# Design review: a three-helix minibinder against a MarR family transcriptional regulator

The target is a MarR family transcriptional regulator from Actinomycetes; the sequence may be one domain of it.

Target sequence: MPPSPDDDLGELIVRAARSLRGRWREVLEPWDLSPHQARALGVVGRAEGLRLSALAEGLRIAPRSATEVVDGLAGRGLVERVPDPTDRRAVLVQLTDEGRRVQAEVSAARAADARAALGRIPADERAELARLLRRFVDG

Starting binder sequence: MSDEELAEIMLLLMKRVFELEEQGASPEEIRKIMEDFVYELFKNNPDIDEETYDDFWDFIAILIALLQ

The two are predicted to dock like this:
Amino acid sequence: MPPSPDDDLGELIVRAARSLRGRWREVLEPWDLSPHQARALGVVGRAEGLRLSALAEGLRIAPRSATEVVDGLAGRGLVERVPDPTDRRAVLVQLTDEGRRVQAEVSAARAADARAALGRIPADERAELARLLRRFVDG
Amino acid sequence: MSDEELAEIMLLLMKRVFELEEQGASPEEIRKIMEDFVYELFKNNPDIDEETYDDFWDFIAILIALLQ
Repeated sequence: MPPSPDDDLGELIVRAARSLRGRWREVLEPWDLSPHQARALGVVGRAEGLRLSALAEGLRIAPRSATEVVDGLAGRGLVERVPDPTDRRAVLVQLTDEGRRVQAEVSAARAADARAALGRIPADERAELARLLRRFVDG
Repeated sequence: MSDEELAEIMLLLMKRVFELEEQGASPEEIRKIMEDFVYELFKNNPDIDEETYDDFWDFIAILIALLQ
């Protein structure tokens, strides 16, 4: 059975996304962050104060591994442990001001890298690609 | 996770980005919304590994850049 047009395009999209692997690690190097650490910062930043158990669940890692990630990030001044205002026996992990700044800088660097990756394609061709992709997903 | 399943998710992500752009969301708003969406997919779907999760973030960044 010949592949459908949808099968071909889906396959091409997967291949294109995979061709970008490794760029994120390189984007993170100026901050000396691993992809794992950047992911943890993201999860902490989403929640505005997060129990360690919730972080472990969100990253799908063991509680001891979550403790190690938080210790590493706290040692770099990017996160902090604070008392939970609703339960004095509990501790929340949250971004520090520096952690928020680093996350914003990393986010901007990812956006700049994405623009650079597309920079080989002229703007009119990028616009045409966007139109064609939009039509395809609306179809 | 099969390539077919991965392709289905990536097409869903693309459709959602385009919908948000049509609704007038800024690139920053789209990024935040899509990061939440991808996080929830990862959290609730054990077939999505950490590398695939990172691939989705890269893909979303490329889509947003394409629309600018």

Every structure and every outcome below is computed, not measured, and real binding may differ.

## Helix 3 and the loop beside Arg60

The first mutant carries two changes in binder helix 3: Asp55 to Thr and Ala65 to Glu. In the parent, Asp55 forms a salt bridge with the target's Arg21, while Ala65 packs on the target's Ala114 and Arg115. The pair is predicted to diminish binding, so the parent stays. Glu65 gains a salt bridge with target Arg115, but Thr55 only grazes target Ala17. A likely reason is that uncharged Thr cannot replace the acid facing Arg21, though the two changes are not separated.

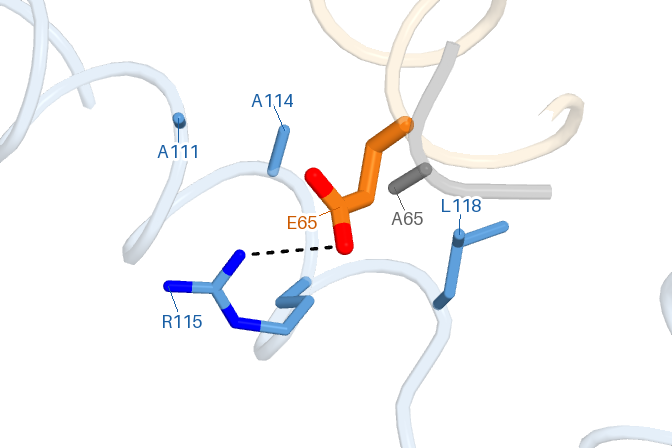
Ala65 to Glu, with the old side chain gray, the new one orange and the target's Ala111, Ala114, Arg115 and Leu118 blue. The close-ups each come from a single predicted structure, whose polar contacts are dashed; only those that persist from model to model count as bonds in the text.

The next mutant changes Phe42 to Leu at the end of helix 2, and Asn45 to Tyr and Asp49 to Phe in the loop that follows. Phe42 packs on the target's Leu59 and Arg60, and the backbones of Phe42 and Asn45 both hydrogen-bond to Arg60. Asp49 has no steady contact. Predicted affinity falls sharply, and the parent is kept. The model no longer settles on a placement for the three new residues, so the contacts cannot say which change is at fault.

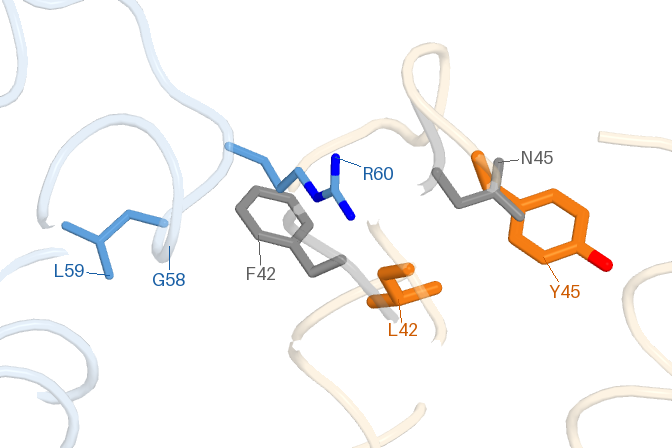
Phe42 to Leu and Asn45 to Tyr, shown with the target's Gly58, Leu59 and Arg60.

Three changes come next: Lys15 to Gly in helix 1, and Glu50 to Arg and Glu51 to Thr in helix 3. Lys15 packs on target Val137, Glu50 pairs with target Arg39, and Glu51 pairs with target Arg21. The mutant is predicted to bind less well than the parent, which remains in place. Arg50 now sits near Arg39 with the same charge, although it also hydrogen-bonds to the backbone of target Arg60. Thr51 and Gly15 keep only slight contact. Losing two acids opposite two arginines probably contributes, but the share of each change is unknown.

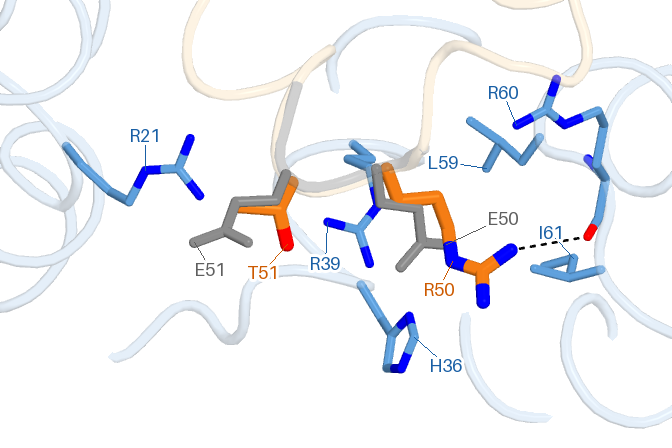
Glu50 to Arg and Glu51 to Thr, shown with the target's Arg21, His36, Arg39, Leu59, Arg60 and Ile61.

Another mutant combines Asp3 to Trp near the start of helix 1, Pro46 to Tyr in the loop and Trp57 to Asp in helix 3. Asp3 forms a salt bridge with target Arg18, Pro46 lightly touches target Arg60, and Trp57 packs on target Arg110. Predicted affinity is essentially unchanged, and the parent is retained. Trp3 packs on target Glu11 instead, Tyr46 packs on Arg60, and Asp57 scarcely reaches Arg110. Gains and losses may offset one another: the Arg18 pairing lost at position 3 is taken up by the binder's Asp55.

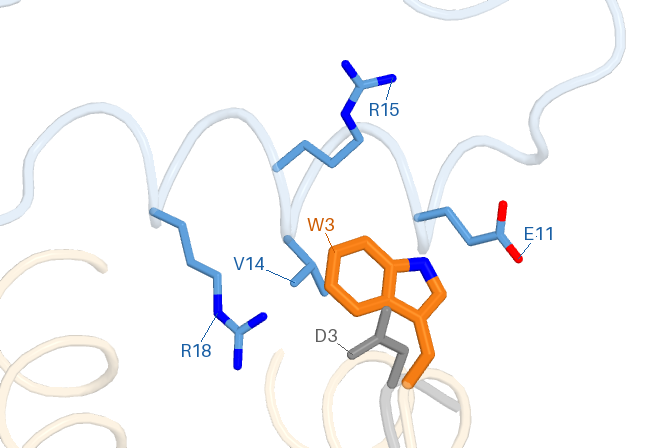
Asp3 to Trp, shown with the target's Glu11, Val14, Arg15 and Arg18.

## The middle of helix 3 and the center of helix 1

Here Glu22 becomes Lys near the end of helix 1, and Asp58 becomes Ala in helix 3. Glu22 only brushes target Arg134, while Asp58 forms a salt bridge with target Arg110. The double mutant is predicted to boost binding and becomes the new parent, carrying Lys22 and Ala58 forward. Lys22 now pairs with target Asp138. Ala58 gives up the Arg110 salt bridge but packs on the target's Ala17, Leu20 and Arg21. A small, nonpolar residue probably suits this partly greasy patch, though the credit may belong to either change or both.

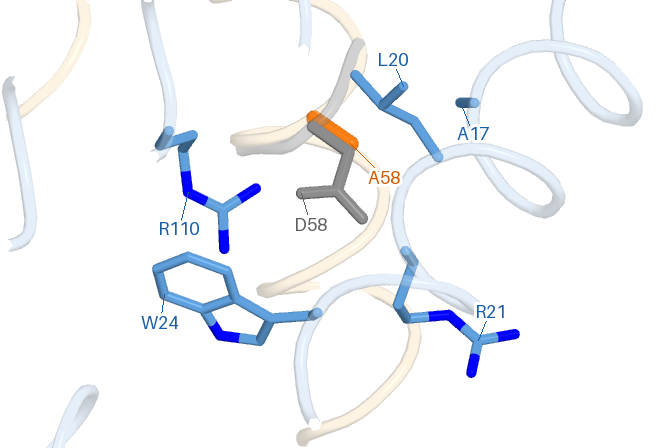
Asp58 to Ala, shown with the target's Ala17, Leu20, Arg21, Trp24 and Arg110.

On this parent, Met10 changes to Trp in helix 1, Tyr39 to Asp in helix 2 and Ile48 to Trp in the loop. Met10 packs on the target's Ile13, Val14 and Ala17; Tyr39 packs on Val43, Arg46 and Gly58; and Ile48 offers a backbone hydrogen bond to Arg60. Predicted affinity drops by a large margin, so the parent holds. Trp10 keeps only Ala17, Asp39 trades packing for a salt bridge with Arg46, and the backbone bond at 48 survives. Bulky Trp may fit poorly among the small residues near position 10, but no single change can be blamed.

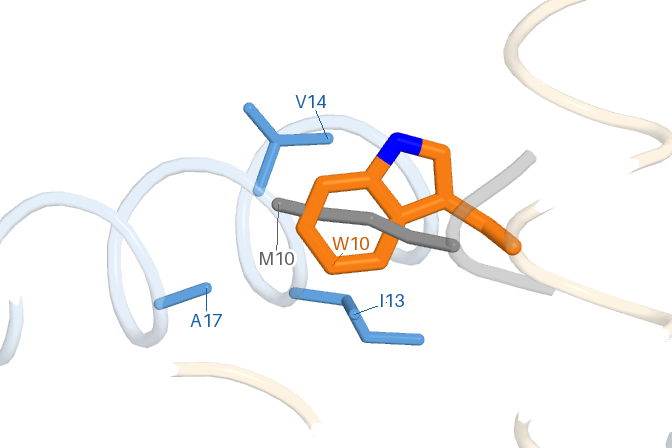
Met10 to Trp, shown with the target's Ile13, Val14 and Ala17.

The following mutant makes three modest substitutions: Ile48 to Val in the loop, and Glu51 to Asp and Phe59 to Leu in helix 3. Ile48 bonds to target Arg60 through its backbone, Glu51 contacts target Arg21, and Phe59 packs on target Ile13. Predicted affinity rises, and Val48, Asp51 and Leu59 enter the new parent. All three target contacts persist, with Asp51 forming a salt bridge with Arg21. The changes preserve charge or greasy character, which probably explains why the contacts last; they do not show where the gain comes from.

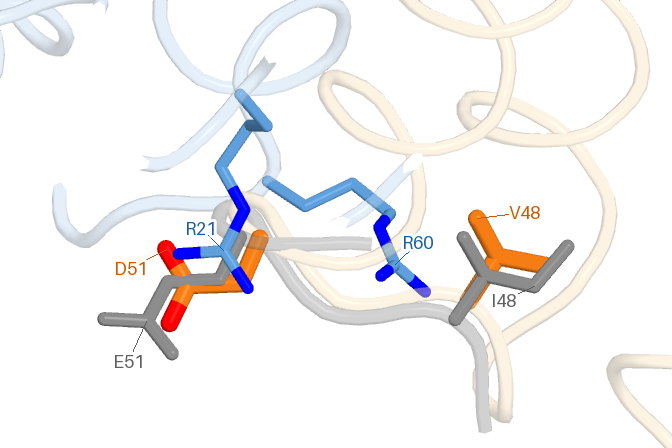
Ile48 to Val and Glu51 to Asp, shown with the target's Arg21 and Arg60.

## Greasy side chains in helix 1, and Tyr39 in helix 2

Two helix 1 changes follow: Leu11 to Phe and Met14 to Leu. Leu11 packs on target Phe136, and Met14 on the target's Ile13, Leu133 and Val137. The mutant is predicted to diminish binding, and the parent carries on. Phe11 still packs on Phe136, whereas Leu14 loses Ile13. That small loss may matter, but the contacts explain the result only in part.

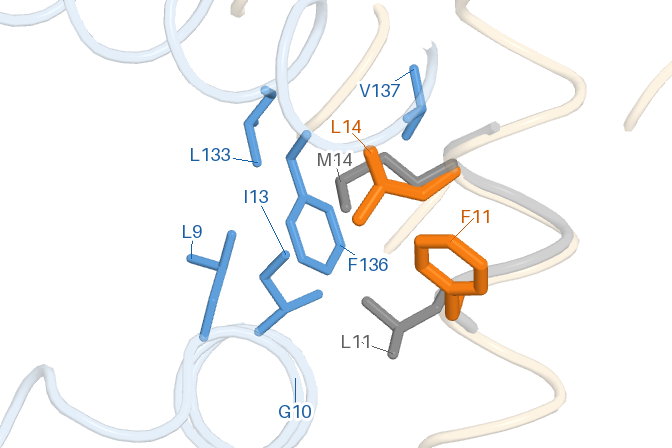
Leu11 to Phe and Met14 to Leu, shown with the target's Leu9, Gly10, Ile13, Leu133, Phe136 and Val137.

Next come Met10 to Leu, Tyr39 to Glu and Ile62 to Leu, one in each helix. Met10 packs on the target's Ile13, Val14 and Ala17, Tyr39 on Val43 and Arg46, and Ile62 on Ala16, Leu20 and Leu118. The predicted effect on binding is negligible, and the parent is not replaced. Leu10 loses Ala17 and Leu62 loses Ala16, while Glu39 forms a salt bridge with target Arg39. The new charge pairing may compensate for lost packing, especially as the binder's Glu50 lets go of that same arginine.

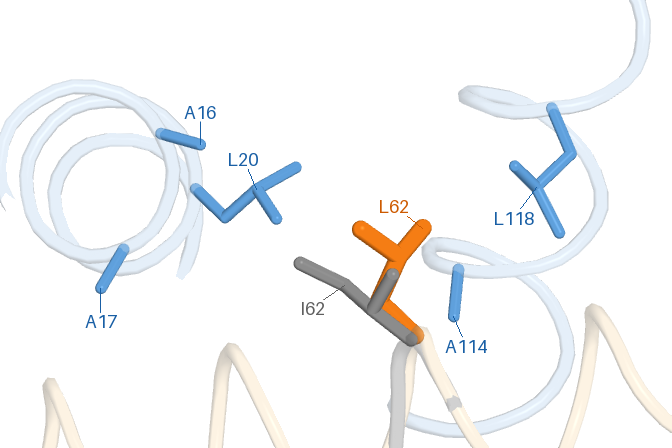
Ile62 to Leu, shown with the target's Ala16, Ala17, Leu20, Ala114 and Leu118.

A related mutant repeats Tyr39 to Glu and Ile62 to Leu but leaves Met10 alone, adding Glu50 to Asp. In the parent, Glu50 pairs with target Arg39 and hydrogen-bonds to target His36; Tyr39 and Ile62 make the contacts just described. Again, predicted affinity barely moves, and the parent stays. Glu39 pairs with both Arg39 and Arg46, Leu62 keeps all its packing, and the shorter Asp50 only skims His36 and Arg39. The acid at 39 plausibly covers for the weakened one at 50.

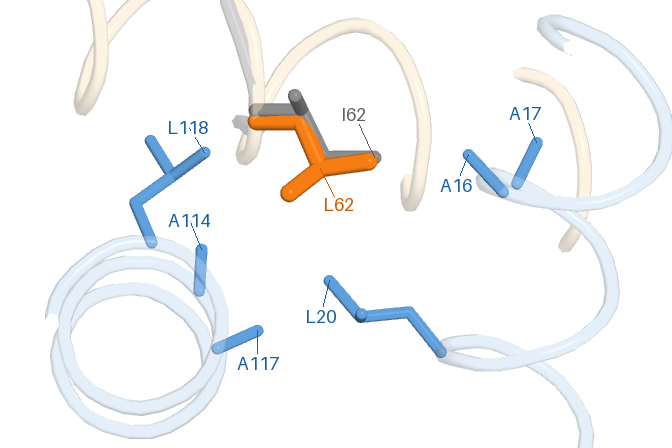
Ile62 to Leu without the change at Met10, shown with the target's Ala16, Ala17, Leu20, Ala114, Ala117 and Leu118.

## The outer turns of helices 1 and 3

Three tyrosines are introduced together: Leu6 to Tyr in helix 1, and Asp51 to Tyr and Leu67 to Tyr in helix 3. Leu6 packs on target Val14, Asp51 pairs with target Arg21, and Leu67 lightly touches target Arg134. Predicted affinity falls steeply, leaving the parent unchanged. Tyr6 keeps Val14 and hydrogen-bonds to Arg18, and Tyr67 gains a hydrogen bond to Arg134, but Tyr51 hardly meets Arg21. Removing the negative charge at 51 is a reasonable suspect, not a proven one.

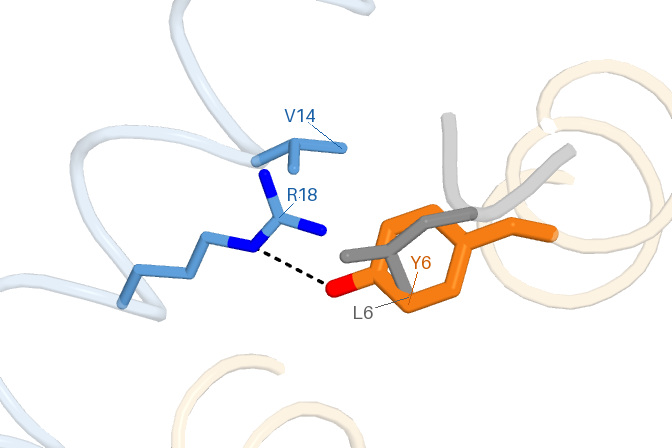
Leu6 to Tyr, shown with the target's Val14 and Arg18.

Another trio is Phe18 to Arg in helix 1, Val48 to Tyr in the loop and Ala65 to Met in helix 3. Phe18 packs on the target's Leu133, Arg134 and Val137, Val48 bonds to Arg60 by its backbone, and Ala65 packs on Ala114 and Arg115. This mutant is predicted to bind far more weakly; the parent survives. Arg18 pairs with target Asp138 but loses Leu133 and lies near like-charged Arg134. Tyr48 retains the backbone bond, and Met65 trades Ala114 for Leu118. Putting a charge where a greasy ring sat is a likely cost, though not an isolated one.

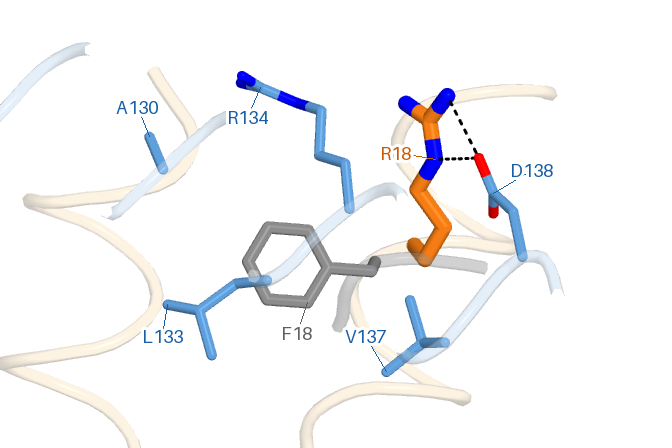
Phe18 to Arg, shown with the target's Ala130, Leu133, Arg134, Val137 and Asp138.

Phe42 to Ile in helix 2 then joins Leu66 to Tyr and Leu67 to Phe at the end of helix 3. Phe42 packs on the target's Gly58, Leu59 and Arg60, Leu66 on Leu118, Arg126, Leu129 and Ala130, and Leu67 barely meets Arg134. Predicted binding suffers a large loss, and the parent remains. Ile42 keeps its backbone bond to Arg60 but not its packing on Leu59. Tyr66 loses Leu118 and Leu129, perhaps because its polar, bulkier side chain suits that greasy pocket less well. Phe67 gains little.

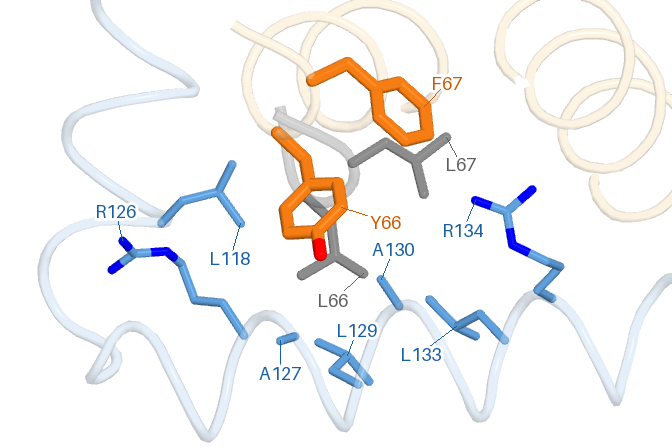
Leu66 to Tyr and Leu67 to Phe, shown with the target's Leu118, Arg126, Ala127, Leu129, Ala130, Leu133 and Arg134.

## Helix 2, the loop and the contacts around Arg21

Here Tyr39 becomes Trp in helix 2 and Pro46 becomes Leu in the loop. Tyr39 packs on the target's Val43 and Arg46, and the backbone of Pro46 hydrogen-bonds to Arg60. The pair is predicted to diminish binding, and the parent is kept. Trp39 contacts Val43 and Gly58 but not Arg46, and Leu46 loses the backbone bond. Both losses could contribute.

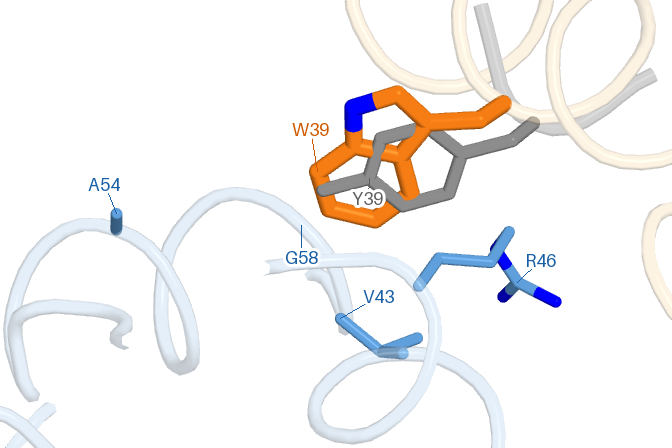
Tyr39 to Trp, shown with the target's Val43, Arg46, Ala54 and Gly58.

Three helix 1 changes come together: Asp3 to Leu, Leu6 to Ile and Leu11 to Val. Asp3 pairs with target Arg18, Leu6 packs on Val14, and Leu11 on Phe136. Predicted affinity plunges, so none is adopted. Leu3 merely grazes Arg18, Ile6 has no steady contact, and Val11 shifts from Phe136 to Val137. Shorter Val may not reach Phe136, but the three effects cannot be divided.

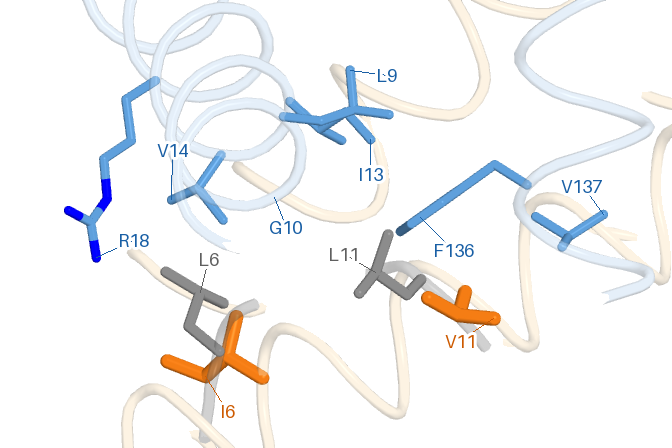
Leu6 to Ile and Leu11 to Val, shown with the target's Leu9, Gly10, Ile13, Val14, Arg18, Phe136 and Val137.

The next mutant has Leu6 to Ala in helix 1, with Asp54 to Pro and Ala58 to Gln in helix 3. Leu6 packs on target Val14, Asp54 pairs with target Arg39, and Ala58 packs on the target's Ala17, Leu20 and Arg21. A severe loss of binding is predicted, and the parent stands. Ala6 has slight contact, Pro54 has none that is steady, and Gln58 keeps only Leu20. Proline commonly disrupts helices, which may also explain why neighboring Asp51 loses Arg21.

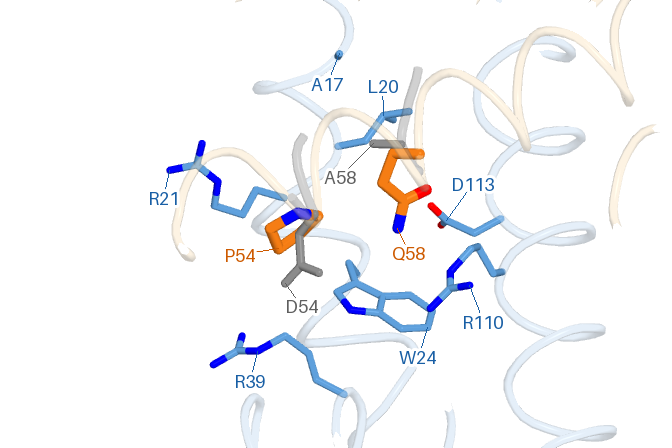
Asp54 to Pro and Ala58 to Gln, shown with the target's Ala17, Leu20, Arg21, Trp24, Arg39, Arg110 and Asp113.

Asn45 to Asp in the loop, Asp51 to Gly in helix 3 and Gln68 to Asp at the chain end form another mutant. Asn45 bonds to target Arg60 through its backbone, Asp51 pairs with target Arg21, and Gln68 faintly touches target Arg115. Predicted affinity again falls by a wide margin, and the parent is unchanged. Asp45 preserves its backbone bond, Asp68 makes no steady contact, and Gly51 has no side chain to pair with Arg21. That missing acid is the clearest loss.

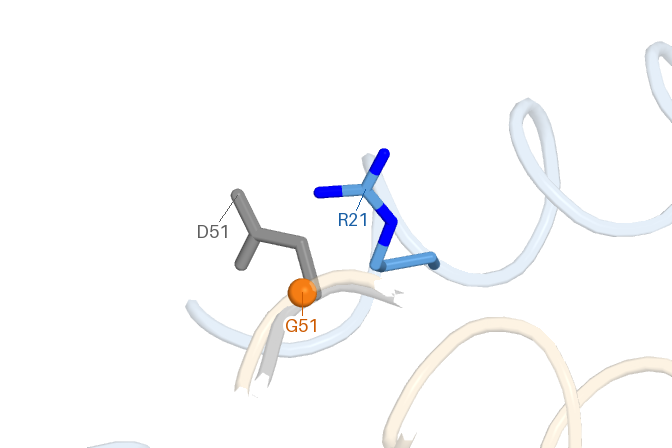
Asp51 to Gly, shown with the target's Arg21.

## Val14, Trp24 and Ser107

This mutant changes Leu6 to Val in helix 1, and Trp57 to Ile and Ala61 to Tyr in helix 3. Leu6 packs on target Val14, Trp57 on target Trp24, and Ala61 scarcely meets Leu20 and Ala114. Binding is predicted to improve, and all three changes enter the new parent. Val6 and Ile57 keep their contacts. Tyr61 hydrogen-bonds to target Ser107 and packs on Ser107, Arg110 and Ala111. Its larger, partly polar side chain plausibly helps, but the gain belongs to the trio.

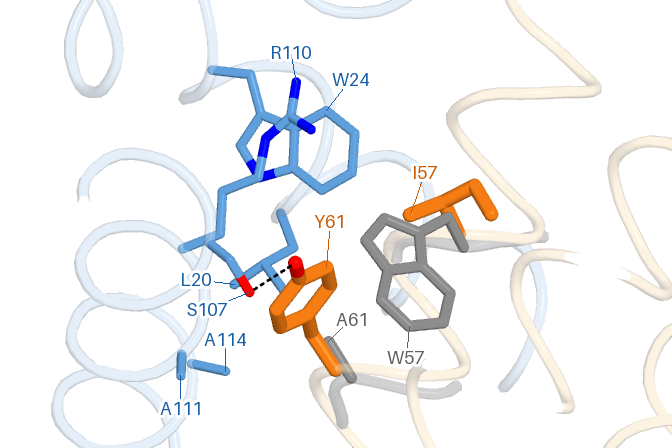
Trp57 to Ile and Ala61 to Tyr, shown with the target's Leu20, Trp24, Ser107, Arg110, Ala111 and Ala114.

That mutant is the overall best, with predicted affinity far above that of the starting design.

Final binder sequence: MSDEEVAEIMLLLMKRVFELEKQGASPEEIRKIMEDFVYELFKNNPDVDEDTYDDFIALIYILIALLQ

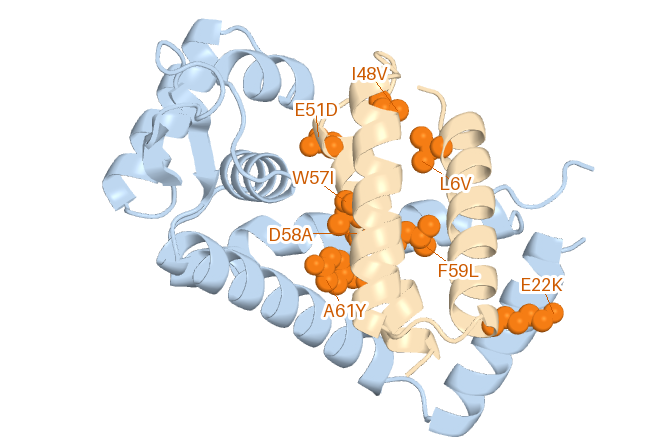
The whole final complex, with the target pale blue, the binder pale orange and the side chains that differ from the start shown as orange spheres.

## What this target wants from a binder

The predictions favor acids facing the target's arginines. Positions 51 and 55 pair with Arg21, and every mutant that removes either acid fares worse, always alongside other changes. Position 50 also favors an acid near Arg39: Asp is tolerated when Glu39 is present, whereas Arg appears in a losing mutant. Position 3 is more forgiving, since Trp there leaves the prediction level in one combination.

Along helix 1, they favor greasy side chains at 6, 10, 11, 14 and 18, matched to Val14, Ile13, Phe136, Leu133 and Val137. Val at 6 and Leu at 10 are acceptable in some settings; Trp at 10 and Arg at 18 are poor bets. In helix 3, a small Ala at 58, Ile or Leu at 62 and Leu at 66 suit the greasy surface, while Tyr at 61 can reach Ser107.

Near Arg60, keeping Phe42 and the loop's backbone hydrogen bonds looks prudent, although those bonds alone do not secure a good prediction. Tyr or Glu works at 39. Proline within helix 3 is best avoided. Because most changes were tested in groups, these preferences are guides for the next design, not settled rules.